Designing a nanobody against a bacterial CENP-V/GFA domain-containing protein

The target is a bacterial CENP-V/GFA domain-containing protein, possibly one domain of it: MTNKKKTQEQAVKEASAINLEGGCLCGALRYSVSAMPFDADHCHCRICQKSTGAVVGSWMDFLIEQISWLCGKPSEYASSDTTRRGFCSNCGTSISFRDTKHPKYYTLSIASLDESHLVPVKYHIHTSSQISWLCIKDDTPKYPGSRR

The starting nanobody, numbered sequentially along its chain, is: EVQLVESGGGVVQPGGSLRLSCAASGFTFDIYIMSWVRQAPGKGPEWVSSIFVGNDTVLYADSVKGRFTISRDNSKNTLYLQMNSLRPEDTALYYCARDDIGSRRGSDEDYEEHSSQGTLVTVSS

The two are predicted to dock like this:
Amino acid sequence: MTNKKKTQEQAVKEASAINLEGGCLCGALRYSVSAMPFDADHCHCRICQKSTGAVVGSWMDFLIEQISWLCGKPSEYASSDTTRRGFCSNCGTSISFRDTKHPKYYTLSIASLDESHLVPVKYHIHTSSQISWLCIKDDTPKYPGSRR
Amino acid sequence: EVQLVESGGGVVQPGGSLRLSCAASGFTFDIYIMSWVRQAPGKGPEWVSSIFVGNDTVLYADSVKGRFTISRDNSKNTLYLQMNSLRPEDTALYYCARDDIGSRRGSDEDYEEHSSQGTLVTVSS
Repeated sequence: MTNKKKTQEQAVKEASAINLEGGCLCGALRYSVSAMPFDADHCHCRICQKSTGAVVGSWMDFLIEQISWLCGKPSEYASSDTTRRGFCSNCGTSISFRDTKHPKYYTLSIASLDESHLVPVKYHIHTSSQISWLCIKDDTPKYPGSRR
Repeated sequence: EVQLVESGGGVVQPGGSLRLSCAASGFTFDIYIMSWVRQAPGKGPEWVSSIFVGNDTVLYADSVKGRFTISRDNSKNTLYLQMNSLRPEDTALYYCARDDIGSRRGSDEDYEEHSSQGTLVTVSS
């Protein structure tokens, strides 16, 4: 048995296990996810712009059982009766979103992943409030409001 | 206009089967997660099953796992629920719903549920 065969078997084993990690800027919040997100988007709405402090919010969606908090848990702001936007109370990183009417789902910021490039975005929403000078080069569908 | 119209409810004896259908129109059906929800008399809504985009993932409540099967036919814009081995506790109003967590992030206008009126399933001897 050569080192190459042993390395190939190790690489296959490691590639078959989904374990992506992320967190906030200061490290007070850390998470792991056990699967790729079932959906991902760029949201251009004013609420996402203000709550993240960025020109677009980029989000990935999971079933709540796919997320494990390794360190800490987000503080939450109630942006409506049913919506909760999570952030790190120490460093301010906007990290999560959830809708209390759909408790089986949990949303994390793509930008909070250690390797954000691993998540392909599938579409844009709320492009009616997209900042006019912002140009994102992709061929994904764009919706002026919610996806229809 | 988003429309969801369900059918297939009725009265059945314990151990029997029914197949529910939900016809969808007014939106792009194949890009949404679709769900079945039931509400028994005097109780709140109970999630039953969901089918994800592309039919790759299906989820069931523990109470129906192994007895119910969710499916969709994107060419007919139709969602199905095959209910086997029915029990009296399955008696409820069953309705289908469109589920899109992404649309909830951007506007209070997206808080309205898009669901059907419901079809009654009664399991009794």

All structures and effects on binding described here are computed predictions, not measurements.

The first design changes the binder's I33→V and is a poorer predicted binder. Isoleucine rests against target F38, and with valine, one carbon smaller, the model finds no reliable binding arrangement. Reduced hydrophobic contact may be the cause. The starting sequence remains the parent, the design on which the next changes are made.

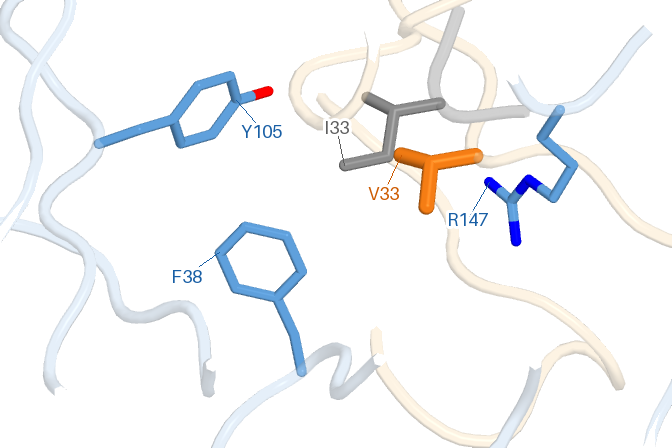
I33→V near target F38, Y105 and R147, with the old side chain gray, the new one orange and target residues blue. These views use one predicted model apiece and draw its polar contacts as dashes; the discussion ignores those that don't recur across predictions.

Together, I31→G, Y32→F and V53→T are predicted to boost binding, and this design becomes the parent. Glycine gives up packing against target R147 but keeps the backbone hydrogen bond to it. Phenylalanine still lies against target R147 and R148, without tyrosine's hydrogen bonds to their backbone. Position 53 has no lasting contact either way, so the contacts do not explain the gain.

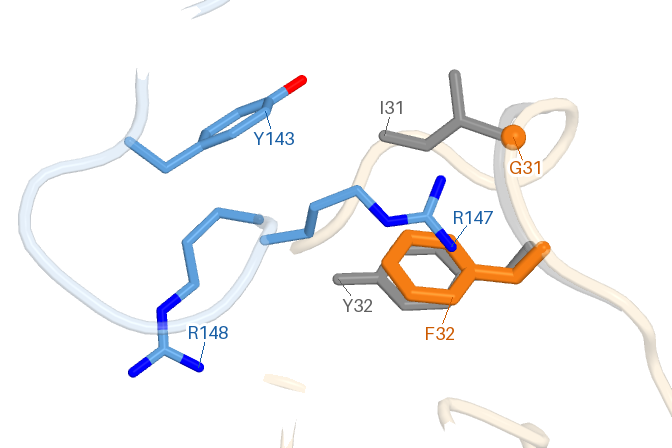
Y32→F and I31→G beside target Y143, R147 and R148.

With G31→F, L59→F and D100→T, the nanobody is far less likely to bind, by the model. In the parent, G31 and D100 sit by target R147, and L59 meets target L63. The new design cannot be placed with confidence, perhaps because the added rings crowd the interface or an acid is lost near the arginine.

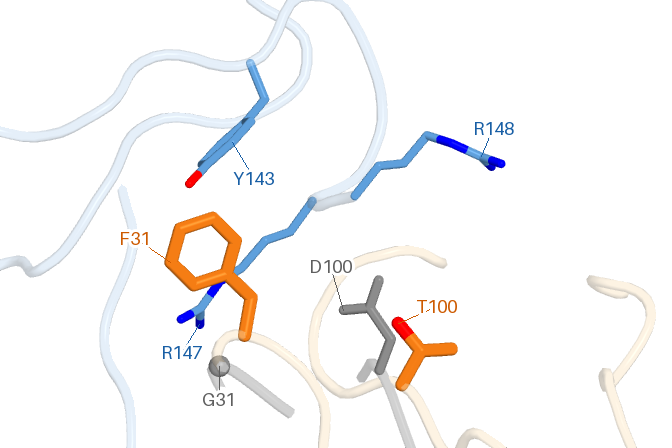
G31→F and D100→T near target Y143, R147 and R148.

Combining D99→Y, S103→N and R104→W in the third binding loop gives a far poorer predicted binder. The parent has salt bridges from binder D99 to target K104 and from binder R104 to target D99, plus a hydrogen bond from S103 to target S146. No convincing complex emerges, plausibly because bulky, neutral rings cannot replace those charge pairs.

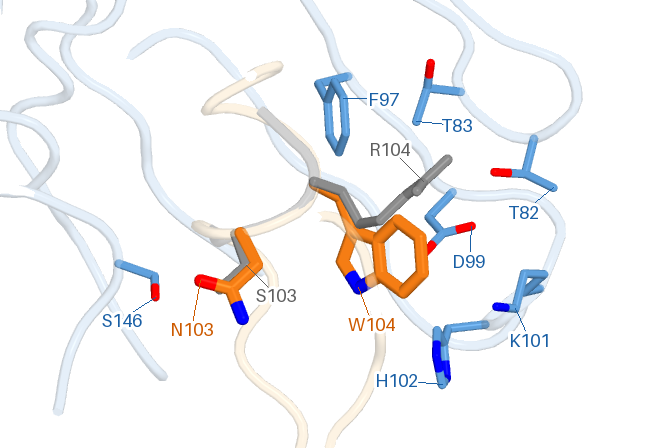
R104→W and S103→N among target T82, F97, D99 and S146.

F32→E alone is predicted to diminish binding sharply. An acid might seem a natural partner for target R147 and R148, yet the model no longer settles on a complex. The flat ring probably offers these arginines a packing surface that glutamate cannot.

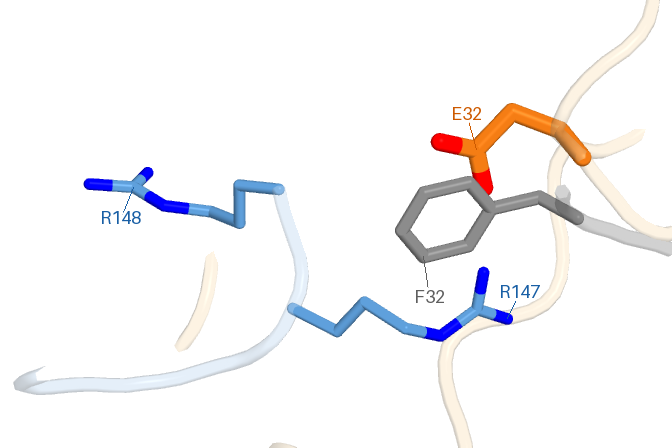
F32→E beside target R147 and R148.

The design carrying F32→T, S35→K and F52→V is much less likely to bind, by the model, and has no dependable placement. It removes one ring from target R147 and R148 and another from target F38 and L63, while adding a positive charge near target K104. Any of these could be responsible.

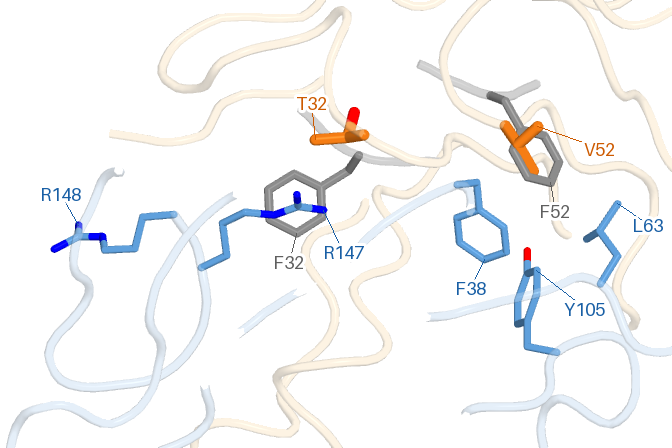
F52→V and F32→T with target F38, L63, R147 and R148.

D30→E, I33→V and I101→P yield a better predicted binder, which becomes the parent. Position 30 makes no steady contact before or after. V33 keeps target F38 but loses target Y105, while P101 keeps both rings and leaves target D61. Elsewhere, binder F52 reaches target Y105 and T53 hydrogen-bonds to the backbone of target F38, though binder W47 and E113 lose contacts. Proline may stiffen the loop helpfully, but its share cannot be separated. Notice that I33→V, unfavorable alone in the starting sequence, is carried forward in this company.

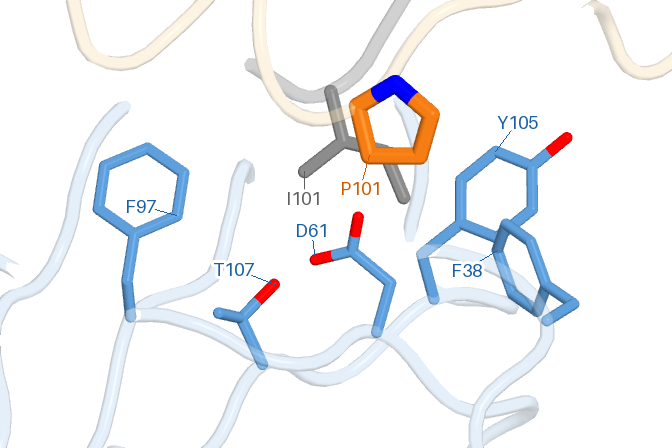
I101→P among target F38, D61 and Y105.

S103→Q leaves predicted binding about the same, and the parent stays. Both residues hydrogen-bond to target S146 through backbone, which may be why the side chain matters little here.

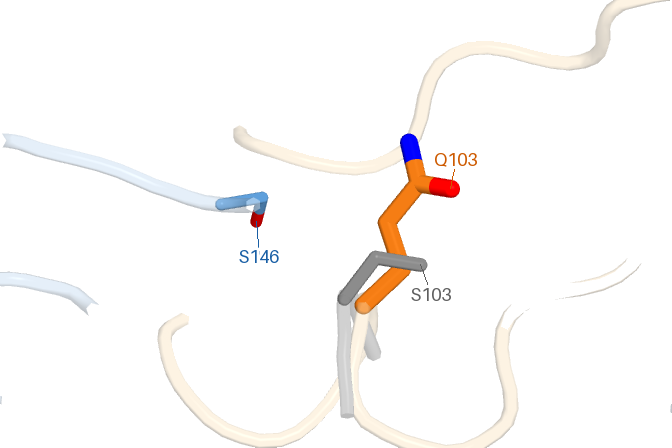
S103→Q beside target S146.

G26→D, F27→D and D100→Q are predicted to diminish binding greatly. Binder G26 and F27 only graze target R148, whereas D100 forms a salt bridge with target R147, despite lying near the like-charged target D39. The new complex is too uncertain to read; losing that bridge or disturbing the first binding loop could account for it.

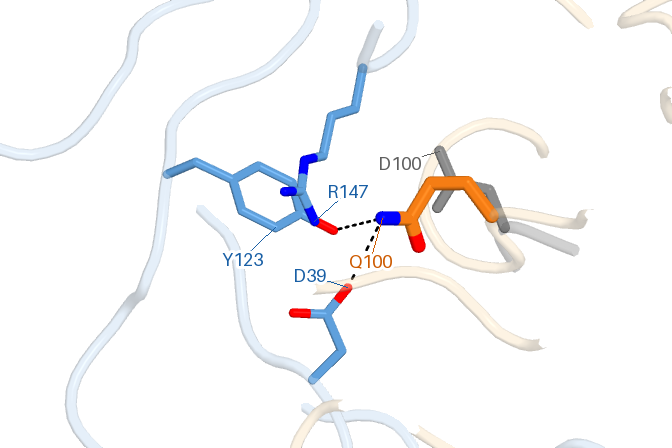
D100→Q near target D39, Y123 and R147.

P101→H makes a far poorer predicted binder. Histidine retains target F38 and Y105, adds contact with target D39 and D61, and even hydrogen-bonds to the former. However, neighboring binder D100 loses its salt bridge to target R147. The larger residue seems to shift the loop, so its added contacts come at a cost.

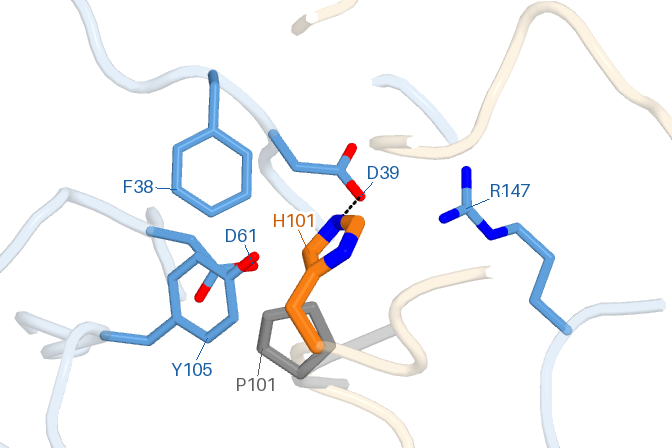
P101→H among target F38, D39, D61, Y105 and R147.

After F32→Y, V33→L and F52→L, the design is less likely to bind, by the model. Tyrosine adds a hydrogen bond to the backbone of target R148, and L33 reaches target Y105 as L52 withdraws from it. Binder T53 loses its hydrogen bond to target F38, suggesting a disturbed fit around that ring, though no single change can be blamed.

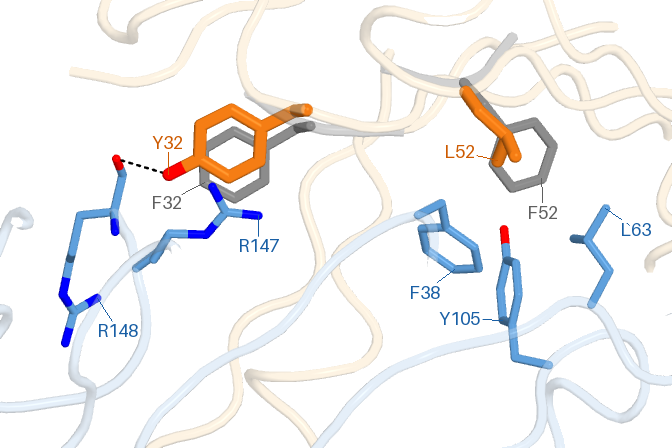
F52→L and F32→Y with target F38, L63, Y105, R147 and R148.

A much poorer predicted binder results from L59→D, D100→S and S103→A. Position 59 trades hydrophobic contact with target L63 for a negative charge near target E65, a likely repulsion. S100 gives up the salt bridge to target R147, and A103 loses the hydrogen bond to target S146. New contacts from binder W47 and D110 apparently do not compensate.

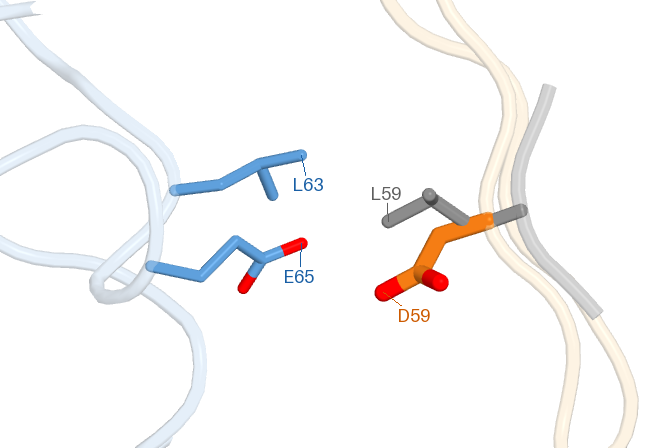
L59→D beside target L63 and E65.

On its own, F52→L is predicted to boost binding, giving a new parent. Leucine keeps target F38 and L63 while letting go of target Y105, so a smaller hydrophobic side chain may fit this patch more comfortably. The earlier setback involving F52→L therefore probably arises from its companion changes or from the combination.

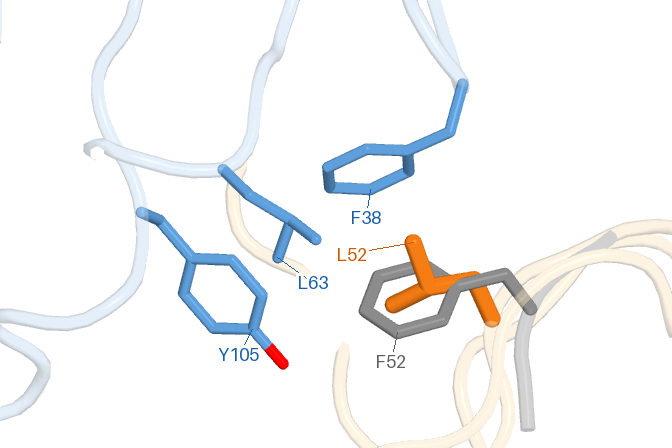
F52→L near target F38, L63 and Y105.

G31→Y makes the nanobody less likely to bind, by the model. The backbone hydrogen bond to target R147 survives, but the ring gains no contact, and binder R98 loses its hydrogen bond to the backbone of target R148. Bulk here may displace the end of the target chain.

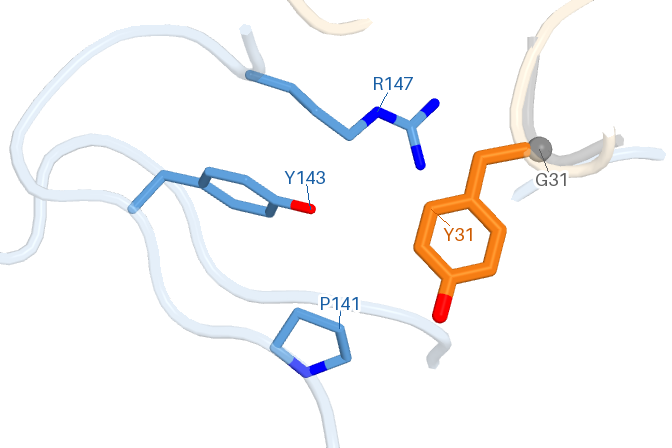
G31→Y near target P141, Y143 and R147.

G31→I, F32→Y and T57→V produce a poorer predicted binder. Isoleucine leans on target R147 in place of glycine's backbone hydrogen bond. Y32 bonds to the backbone of target R148 while binder R98 stops doing so, and position 57 only brushes target L63 either way. This fits a preference for glycine at 31 without isolating it.

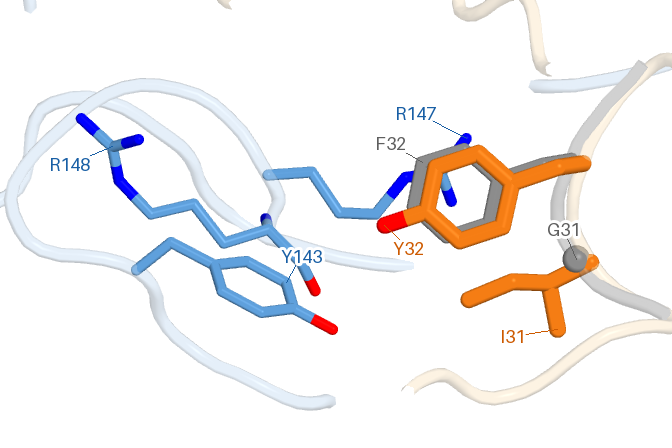
G31→I and F32→Y beside target Y143, R147 and R148.

With L59→I, predicted binding is essentially unchanged, and the parent keeps leucine. Both isomers sit against target L63 and K104, apparently supplying similar hydrophobic surface.

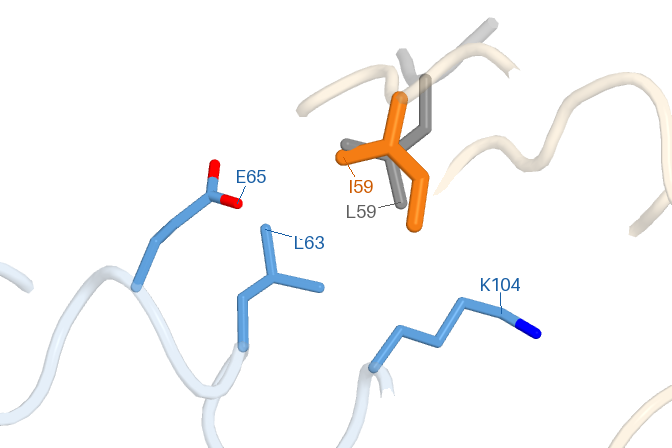
L59→I near target L63, E65 and K104.

F27→D, P101→F and G102→L are predicted to diminish binding severely. Position 27 stays at the fringe of target R148. F101 keeps target Y105 but exchanges target F38 for H102, and L102 presses a nonpolar side chain against the target acids D39 and D61. Binder R104 also loses packing with target D99 and a hydrogen bond to target H102, suggesting that the added bulk distorts the loop.

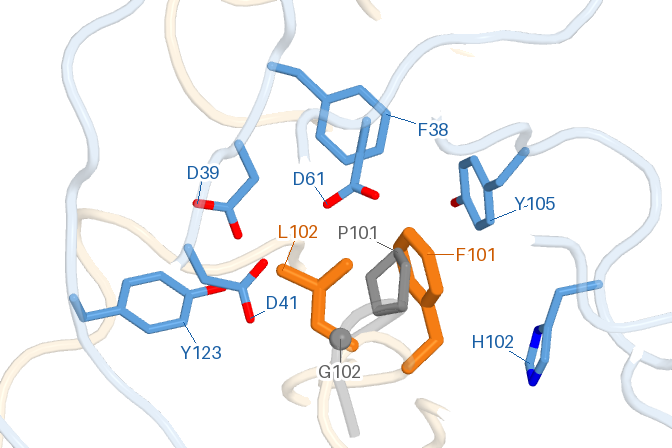
P101→F and G102→L among target F38, D39, D61, H102 and Y105.

The best design overall carries D30→E, I31→G, Y32→F, I33→V, F52→L, V53→T and I101→P. It is a far better predicted binder than the start, and its interface is modelled with moderate confidence. Its sequence is: EVQLVESGGGVVQPGGSLRLSCAASGFTFEGFVMSWVRQAPGKGPEWVSSILTGNDTVLYADSVKGRFTISRDNSKNTLYLQMNSLRPEDTALYYCARDDPGSRRGSDEDYEEHSSQGTLVTVSS

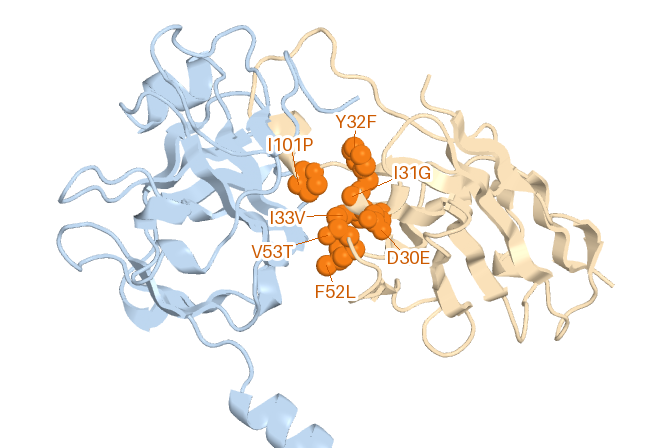
The whole final complex, with the target pale blue, the binder pale orange and side chains that differ from the start as orange spheres.

Against this target, the predictions favor compact hydrophobic side chains over target F38, L63 and Y105: binder V33, L52, P101, and leucine or isoleucine at 59, with T53 hydrogen-bonding to the backbone alongside. At target R147 and R148, they favor binder glycine at 31, a phenylalanine ring at 32, an acid at 100 for the salt bridge, and R98 for a bond to the target backbone.

The favored designs also keep the other charged residues of the third loop. Binder R104 pairs with target D99, binder D99 hydrogen-bonds to target Y105, and binder R105, which is never varied, bridges to target D41 and D61. The predictions argue against bulk at binder 31, large rings at 101 and an acid at 32. Less certainly, because the evidence comes from combined changes, they also disfavor acids at 27 or 59, bulk at 102 and removal of the third loop's charges.